Engineer: This site mixes aromatic and aliphatic side chains with glutamines, threonines and an aspartate, mostly on helices. A binder has to cover the greasy parts without stranding polar groups away from water. The target is a lysozyme inhibitor LprI N-terminal domain-containing protein from an unclassified Bradyrhizobium.

Target sequence: MRQATSNAGAGSSANHRQVLSLAAGVALLAGVTTAHAQSTGIASCDDFLTKYDACVVSKVPEAQRAMYKTQIDQTRKAWVDMAKNPSTKATMDATCKQTLDATKASLTAYGCSF

Starting minibinder, 76 residues: QSKISLSDAFRRAMILLMKRLIDELGKKEGGEEEISELISAQADVFKNDPELLELFKETFKDKPEIVKQLEDALSN

Predicted structure:
Amino acid sequence: MRQATSNAGAGSSANHRQVLSLAAGVALLAGVTTAHAQSTGIASCDDFLTKYDACVVSKVPEAQRAMYKTQIDQTRKAWVDMAKNPSTKATMDATCKQTLDATKASLTAYGCSF
Amino acid sequence: QSKISLSDAFRRAMILLMKRLIDELGKKEGGEEEISELISAQADVFKNDPELLELFKETFKDKPEIVKQLEDALSN
Repeated sequence: MRQATSNAGAGSSANHRQVLSLAAGVALLAGVTTAHAQSTGIASCDDFLTKYDACVVSKVPEAQRAMYKTQIDQTRKAWVDMAKNPSTKATMDATCKQTLDATKASLTAYGCSF
Repeated sequence: QSKISLSDAFRRAMILLMKRLIDELGKKEGGEEEISELISAQADVFKNDPELLELFKETFKDKPEIVKQLEDALSN
């Protein structure tokens, strides 16, 4: 009884649920952080990259996708870095919108939604 | 009648974004350093894409100092 009083809250089924929470956190790390990864911090720029990536997945043969994915990832990283500067970030939102509009016809010709 | 490839559409989008950012940064005090940082942040994108580099050079042919900054960043 006395050892149960000191250990019951620490070592019982309640610990099992708390461990489950930690295990869920680990599973989320493995599943979430590798997906779309990093936001640029700018919704219009994220929207462009997300739509372009979806276009690559749907239109580019599997053997050729790795090059496009590398280009997208390197570009996202570069845009994250540029968005750290507040004056650049303010300009990037309008520019990503204008860039999407300027490339929309070309990308739509490949059957992609923009 | 000839359409650019999907990768060429992406390259043009990249260059358009860079051009607009460089144009805007060039209007402000201290913008030259920010342009250098922007170009350096993008240098890895150019490293293995000579078609992107050629498009950049064509786009900035009237501003050879911008082209030189990218070439210097690629040499780093």

Analyst: All structures and outcomes here are computed, and none is measured. In the starting model, the binder's first helix lies along the target from Tyr110 and Tyr52 past Trp79 to Thr91, while its second helix meets the target around Gln74 and Met82.

Engineer: Is Leu38Ala, in the binder's second helix, likely to harm binding?

Analyst: No, it is predicted to help. Alanine still rests against target Met82, as leucine does. Elsewhere, binder Leu25 reaches target Thr91, while some contacts lapse, including binder Phe10 with target Phe48. The smaller side chain may let the helices settle differently. This becomes the best design so far.

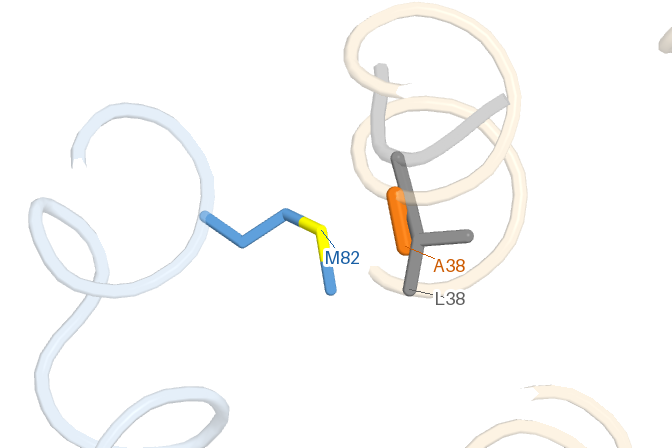
Leu38Ala beside target Met82, with the old side chain gray, the new one orange and target residues blue. Here and below, any dashes link polar atoms that lie close in one sampled model; some don't hold up in repeat predictions, and the text doesn't count them.

Engineer: Would a design that adds Leu6Phe and Arg20Leu, both in the first helix, bind the target better or worse than that?

Analyst: Worse, by prediction. Phenylalanine keeps target Tyr52, Cys55 and Val56 and reaches Val60 and Leu107, but loses leucine's packing and backbone hydrogen bond with target Tyr110. Binder Leu20 cannot make arginine's hydrogen bond to the backbone of target Gln98. Either loss could matter, and neither substitution is kept.

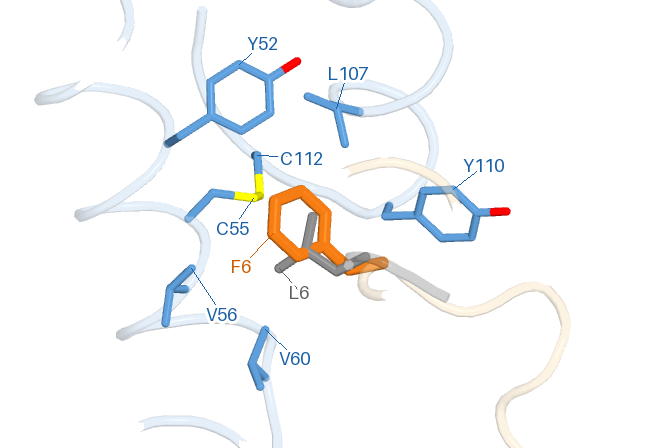
Leu6Phe among target Tyr52, Cys55, Val56, Val60, Leu107 and Tyr110.

Engineer: How do you rate Leu6Ala with Asp44Trp?

Analyst: Harmful to predicted binding, so both are dropped. Of leucine's target partners, alanine retains only Val56. In the second helix, binder Trp44 leans on target Gln74, which aspartate only grazes. An underfilled hydrophobic pocket at position 6 is a plausible cause, though the tryptophan could contribute.

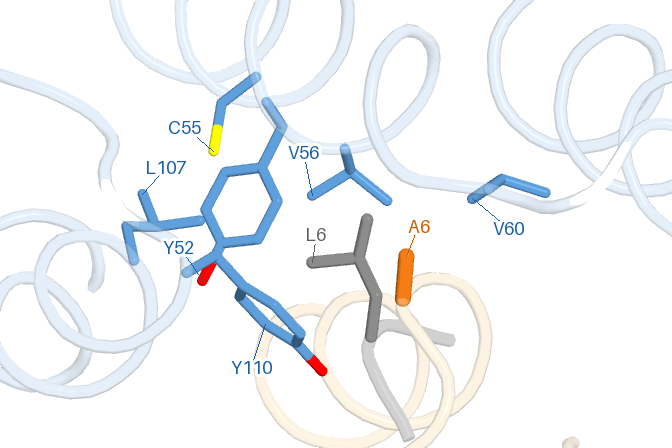
Leu6Ala with target Tyr52, Cys55, Val56 and Tyr110.

Engineer: Can I order Leu6Ile with Gln42Arg without worrying about losing binding?

Analyst: No, binding is expected to drop sharply. The binder cannot be placed reliably, so there are no new contacts to read. Isoleucine branches close to the backbone and may fit leucine's pocket poorly, while arginine puts a charge where the second helix meets target Met82. Their effects cannot be separated.

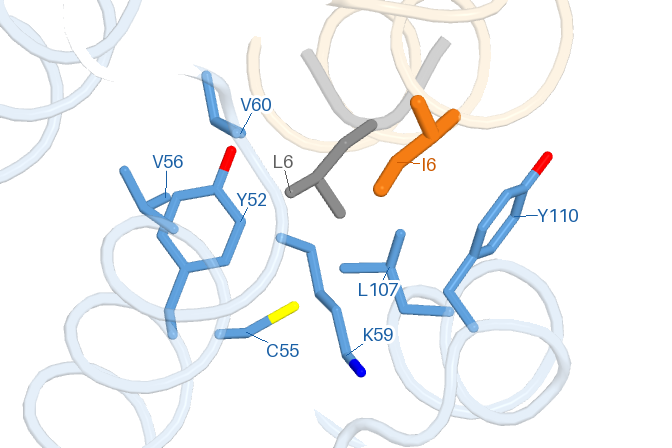
Leu6Ile with target Tyr52, Cys55, Val56 and Tyr110.

Engineer: Would Phe10Val with Glu24Met, both in the first helix, be preferred over the best design so far?

Analyst: No, Leu38Ala alone is predicted to bind far better. Binder Phe10 spans target Leu49, Tyr52 and Gln71, whereas valine reaches only Tyr52, and binder Leu6 loses part of its packing too. Position 24 touches target Thr91 either way. That suggests the missing ring is responsible, without isolating it.

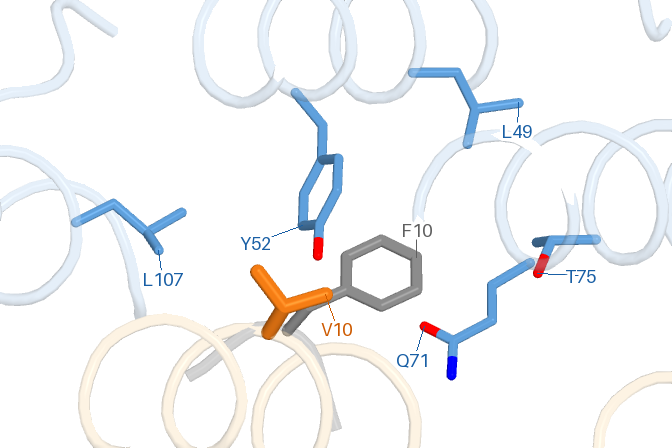
Phe10Val facing target Leu49, Tyr52, Gln71 and Thr75.

Engineer: Is Leu17Phe with Ala41Asp likely to be harmful?

Analyst: No, the prediction is a gain. In the first helix, Phe17 keeps leucine's contacts with target Trp79, Thr95, Cys96 and Thr99 and adds Met82 and Met92, whose flexible side chains suit an aromatic ring. In the second, Asp41 keeps alanine's contact with target Met82 and hydrogen bonds to its backbone, despite the like charge of target Asp81 nearby. Either could supply the gain, and both join Leu38Ala in the best design so far.

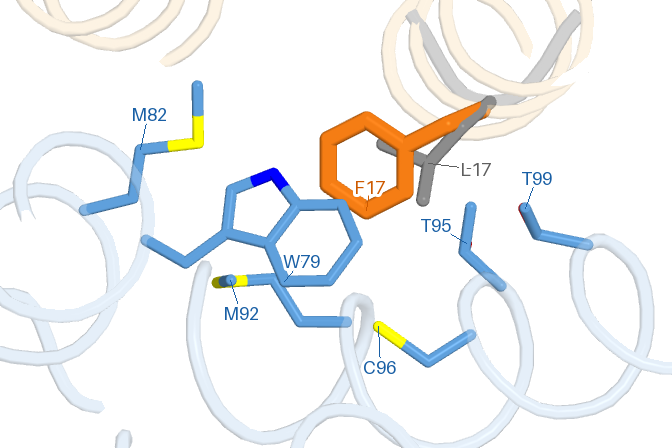
Leu17Phe among target Trp79, Met82, Met92, Thr95, Cys96 and Thr99.

Engineer: Would Leu16Ile with Asp41Asn bind better or worse than that?

Analyst: Neither; modelled binding is about the same. In the first helix, Ile16 sits against target Ala102, which leucine only brushes. Binder Asn41 removes the like charge beside target Asp81 but loses the hydrogen bond to Met82, so those effects may cancel. The pair is not kept.

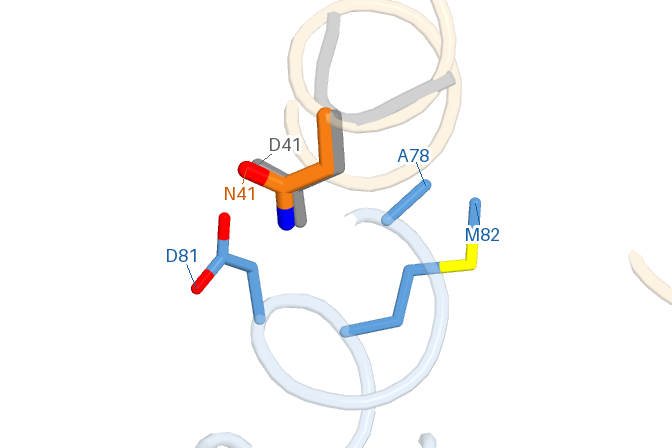
Asp41Asn beside target Ala78, Asp81 and Met82.

Engineer: Rate Ala13Lys with Phe17Tyr, both in the first helix.

Analyst: Very harmful, by prediction, and no dependable bound arrangement emerges. Binder Ala13 lies against target Phe48, where a long, charged lysine would probably lack both room and water. Tyrosine also brings a hydroxyl into largely nonpolar surroundings, so this design alone cannot assign the blame.

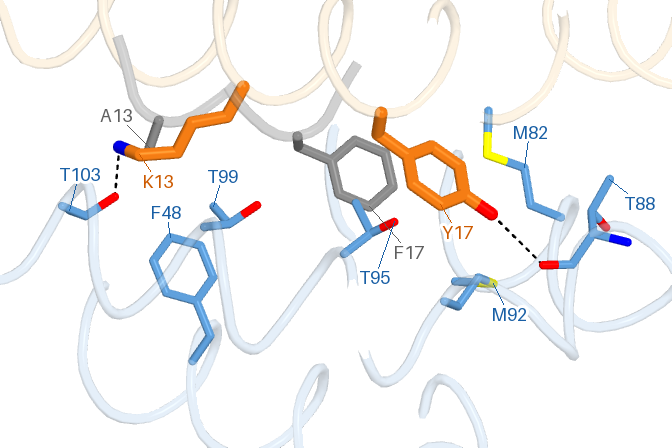
Phe17Tyr and Ala13Lys with target Phe48, Met82, Met92, Thr95 and Thr103.

Engineer: Can I order Glu37Phe, in the second helix, without risking binding?

Analyst: No, binding is predicted to drop. Glutamate skims target Asn85, while phenylalanine lies against target Met82. The added contact does not explain the loss, though this position may simply suit a polar side chain. Glu37 stays.

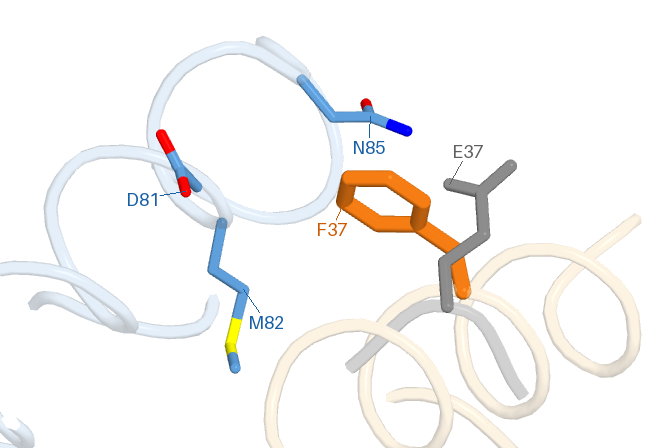
Glu37Phe near target Asp81, Met82 and Asn85.

Engineer: Would Phe10Gln with Gln42Lys be preferred for engaging the target?

Analyst: No, the best design so far is expected to bind far better, and this one has no trustworthy placement. Glutamine replaces a ring that touches target Phe48, Tyr52, Gln71 and Thr75, and lysine brings charge to the position facing target Met82. Either could spoil hydrophobic packing.

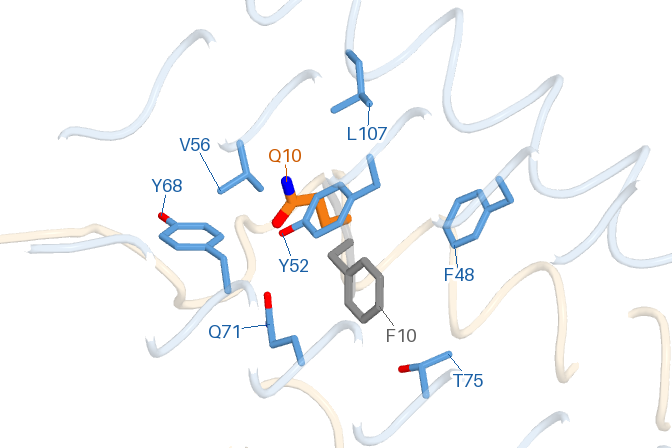
Phe10Gln, laid onto the earlier design's pose, with target Phe48, Tyr52, Gln71 and Thr75.

Engineer: Is Asp41Gln with Gln42Leu likely to hurt?

Analyst: No, it is predicted to be neutral. Binder Gln41 still touches target Asp81 and Met82, with neither the like charge nor the hydrogen bond. Binder Leu42 keeps target Met82 and adds Ala78. With no net advantage, the pair is set aside.

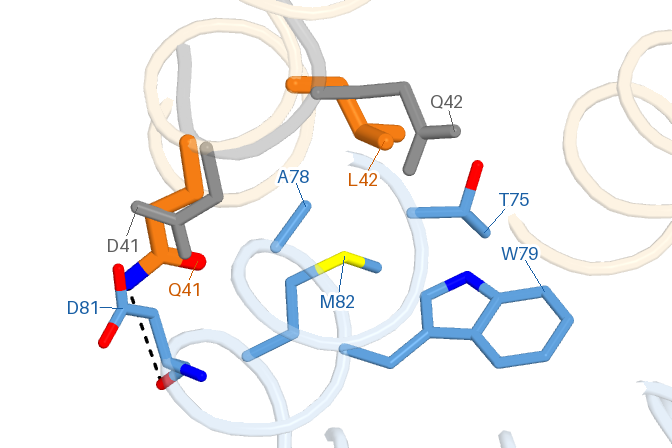
Asp41Gln and Gln42Leu beside target Ala78, Trp79, Asp81 and Met82.

Engineer: Would Arg20Thr bind better or worse than the best design so far?

Analyst: About the same, as computed. Arginine rests on target Gln98, and the shorter threonine meets target Thr95 instead, apparently an even exchange. Arg20 stays, although its charge seems dispensable.

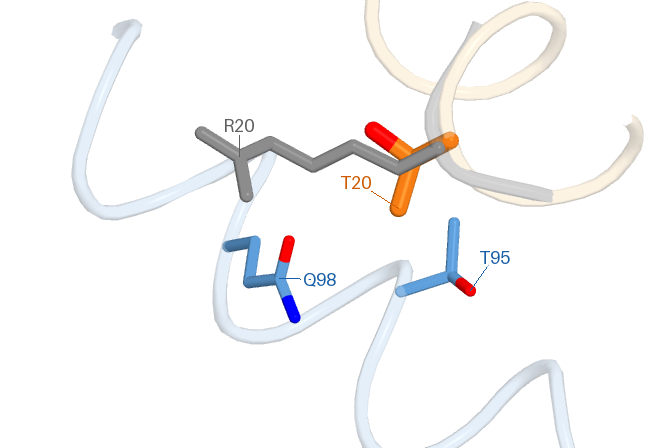
Arg20Thr with target Thr95 and Gln98.

Engineer: How do you rate Ile4His, in the binder's opening loop, with Leu6Trp?

Analyst: Harmful, the predictions say. Position 4 makes only glancing contact either way. Tryptophan keeps the backbone hydrogen bond to target Tyr52 but trades packing against Tyr52, Cys55 and Val56 for target Lys59 and Val60. The large ring may not fit where leucine sits, though its effect is not isolated.

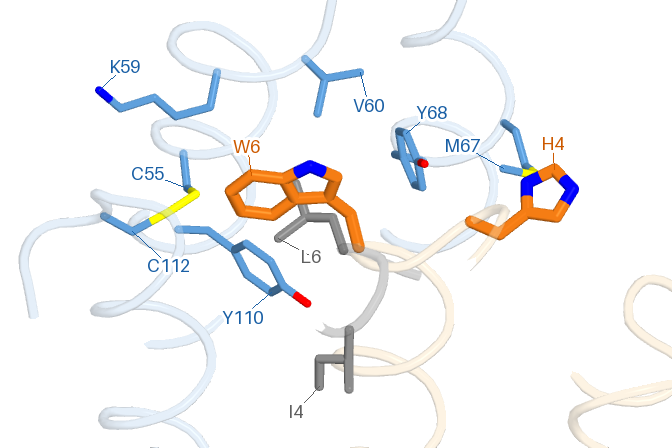
Leu6Trp and Ile4His with target Cys55, Lys59, Val60, Tyr68 and Tyr110.

Engineer: Can I order Leu6Phe with Phe10Val and expect binding to hold?

Analyst: No, predicted binding falls. Binder Phe6 retains leucine's packing partners and adds target Leu107, but Val10 gives up target Phe48, Gln71 and Thr75. Binder Met14 also loses target Trp79. Extra bulk at position 6 does not appear to replace the ring one helical turn away.

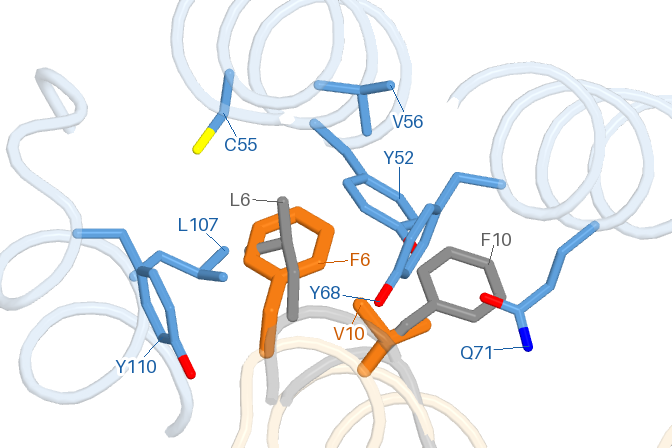
Leu6Phe and Phe10Val among target Tyr52, Val56, Tyr68, Gln71, Leu107 and Tyr110.

Engineer: Would Leu16Ile alone be preferred over the best design so far?

Analyst: No, neither is predicted to bind better. Isoleucine again firms up the contact with target Ala102, while binder Leu21 loses target Met92. The changes may offset each other, and the design is not adopted.

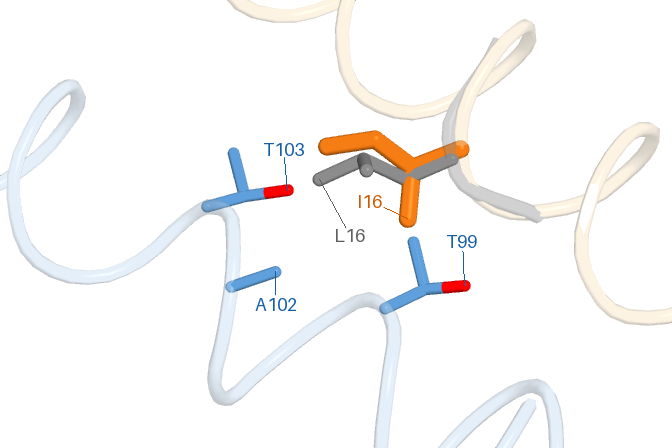
Leu16Ile beside target Thr99, Ala102 and Thr103.

Engineer: Is Lys3Gln with Phe17Tyr likely to be harmful?

Analyst: No, the expected effect is neutral, and neither is kept. In the binder's loop, Gln3 loosens lysine's contact with target Tyr110. Binder Tyr17 loses target Met92 but hydrogen bonds to Trp79. Since tyrosine is tolerated here, Ala13Lys becomes the likelier cause of the large loss when those two are paired.

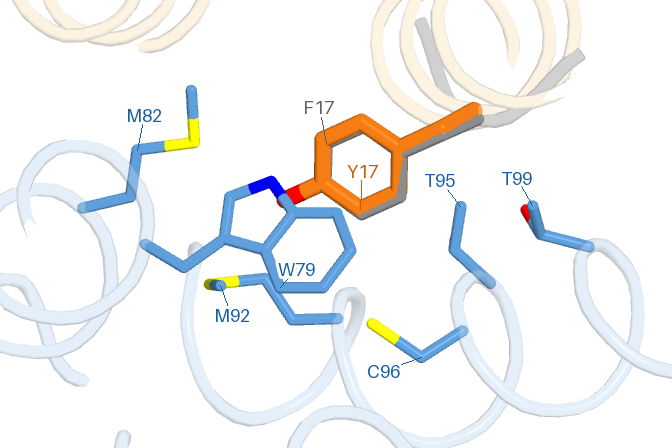
Phe17Tyr among target Trp79, Met82, Met92 and Thr95.

Engineer: Would Leu16Ile with Gln42Met bind better or worse?

Analyst: Better, by prediction, making this the best design so far. Binder Ile16 meets target Ala102 as before, and Met42, like glutamine, touches target Met82. Leu16Ile alone is neutral, so the gain points to Gln42Met, at least alongside Ile16. A flexible nonpolar chain may suit Met82, but the unchanged partner does not settle the reason, and leucine here gives no gain when paired with Asp41Gln.

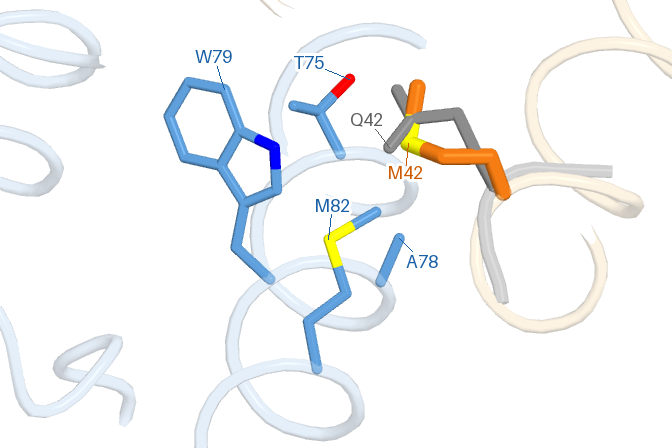
Gln42Met with target Thr75, Ala78, Trp79 and Met82.

Engineer: Rate Phe17Pro with Leu21Ile, both in the first helix.

Analyst: Severely harmful to modelled binding. Proline keeps target Trp79 and meets Phe48 and Thr99, but loses Met82, Met92, Thr95 and Cys96. Binder Ile21 moves from target Thr91 onto much of that vacated surface, while distant binder Leu6 loses target Tyr52 and Cys55. Proline lacks the amide hydrogen a helix needs, so distortion is a reasonable inference, though Ile21 may share the blame.

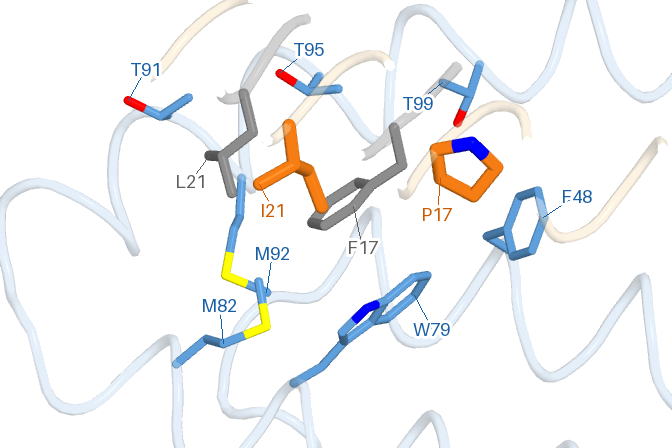
Phe17Pro and Leu21Ile with target Phe48, Trp79, Met82, Thr91, Met92 and Thr95.

Engineer: Can I order Ser7Arg with Glu34Asp without worrying about losing binding?

Analyst: Yes, binding is expected to hold steady. In the first helix, Arg7 keeps serine's contact with target Tyr68 and adds Met67. In the second, Asp34 keeps the hydrogen bond to target Ser87 and adds Asn85, but binder Asp41 loses its bond to target Met82. Neither substitution is carried forward.

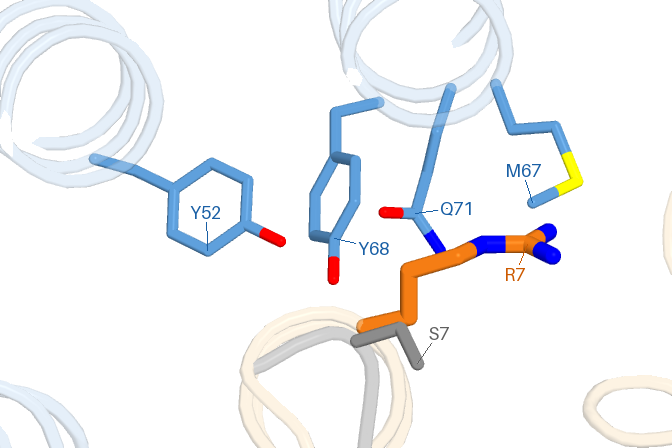
Ser7Arg near target Tyr52, Met67, Tyr68 and Gln71.

Engineer: Which design is best overall?

Analyst: The one carrying Leu16Ile, Leu17Phe, Leu38Ala, Ala41Asp and Gln42Met. It is predicted to bind far better than the start, with a confidently modelled interface.

Final sequence: QSKISLSDAFRRAMIIFMKRLIDELGKKEGGEEEISEAISDMADVFKNDPELLELFKETFKDKPEIVKQLEDALSN

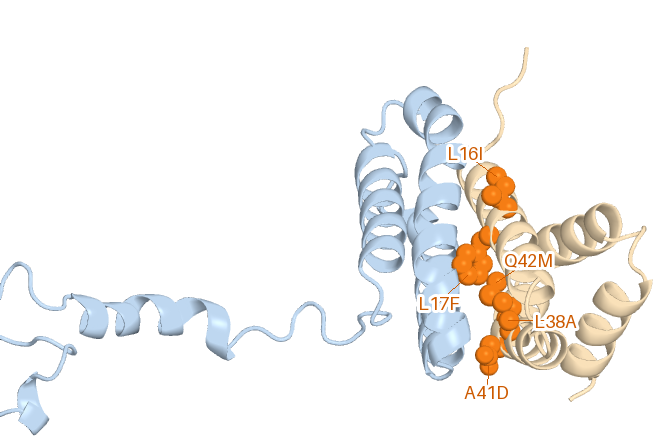
The final complex, with the target pale blue, the binder pale orange and side chains that differ from the start as orange spheres.

Engineer: What does this target want from a binder?

Analyst: The predictions favor a closely fitted hydrophobic face on the first helix. That means leucine at position 6 against target Tyr52, Val56 and Tyr110, phenylalanine at 10 against target Phe48 and Tyr52, a small residue at 13, and an aromatic ring at 17 against target Trp79 and Met82. On the second helix, they favor surrounding target Met82 with a small alanine at 38 and methionine at 42. Position 41 appears to accept aspartate, asparagine or glutamine, and positions 7, 16, 20 and 34 also show some latitude.

They disfavor phenylalanine at 37, along with designs that resize or reshape Leu6, remove the ring at 10, put positive charge at 13 or 42, or place proline at 17. All but the first of these warnings rest on paired substitutions, so they are less certain. Throughout, predicted binding seems to depend more on how a side chain fits than on how much of the target it touches.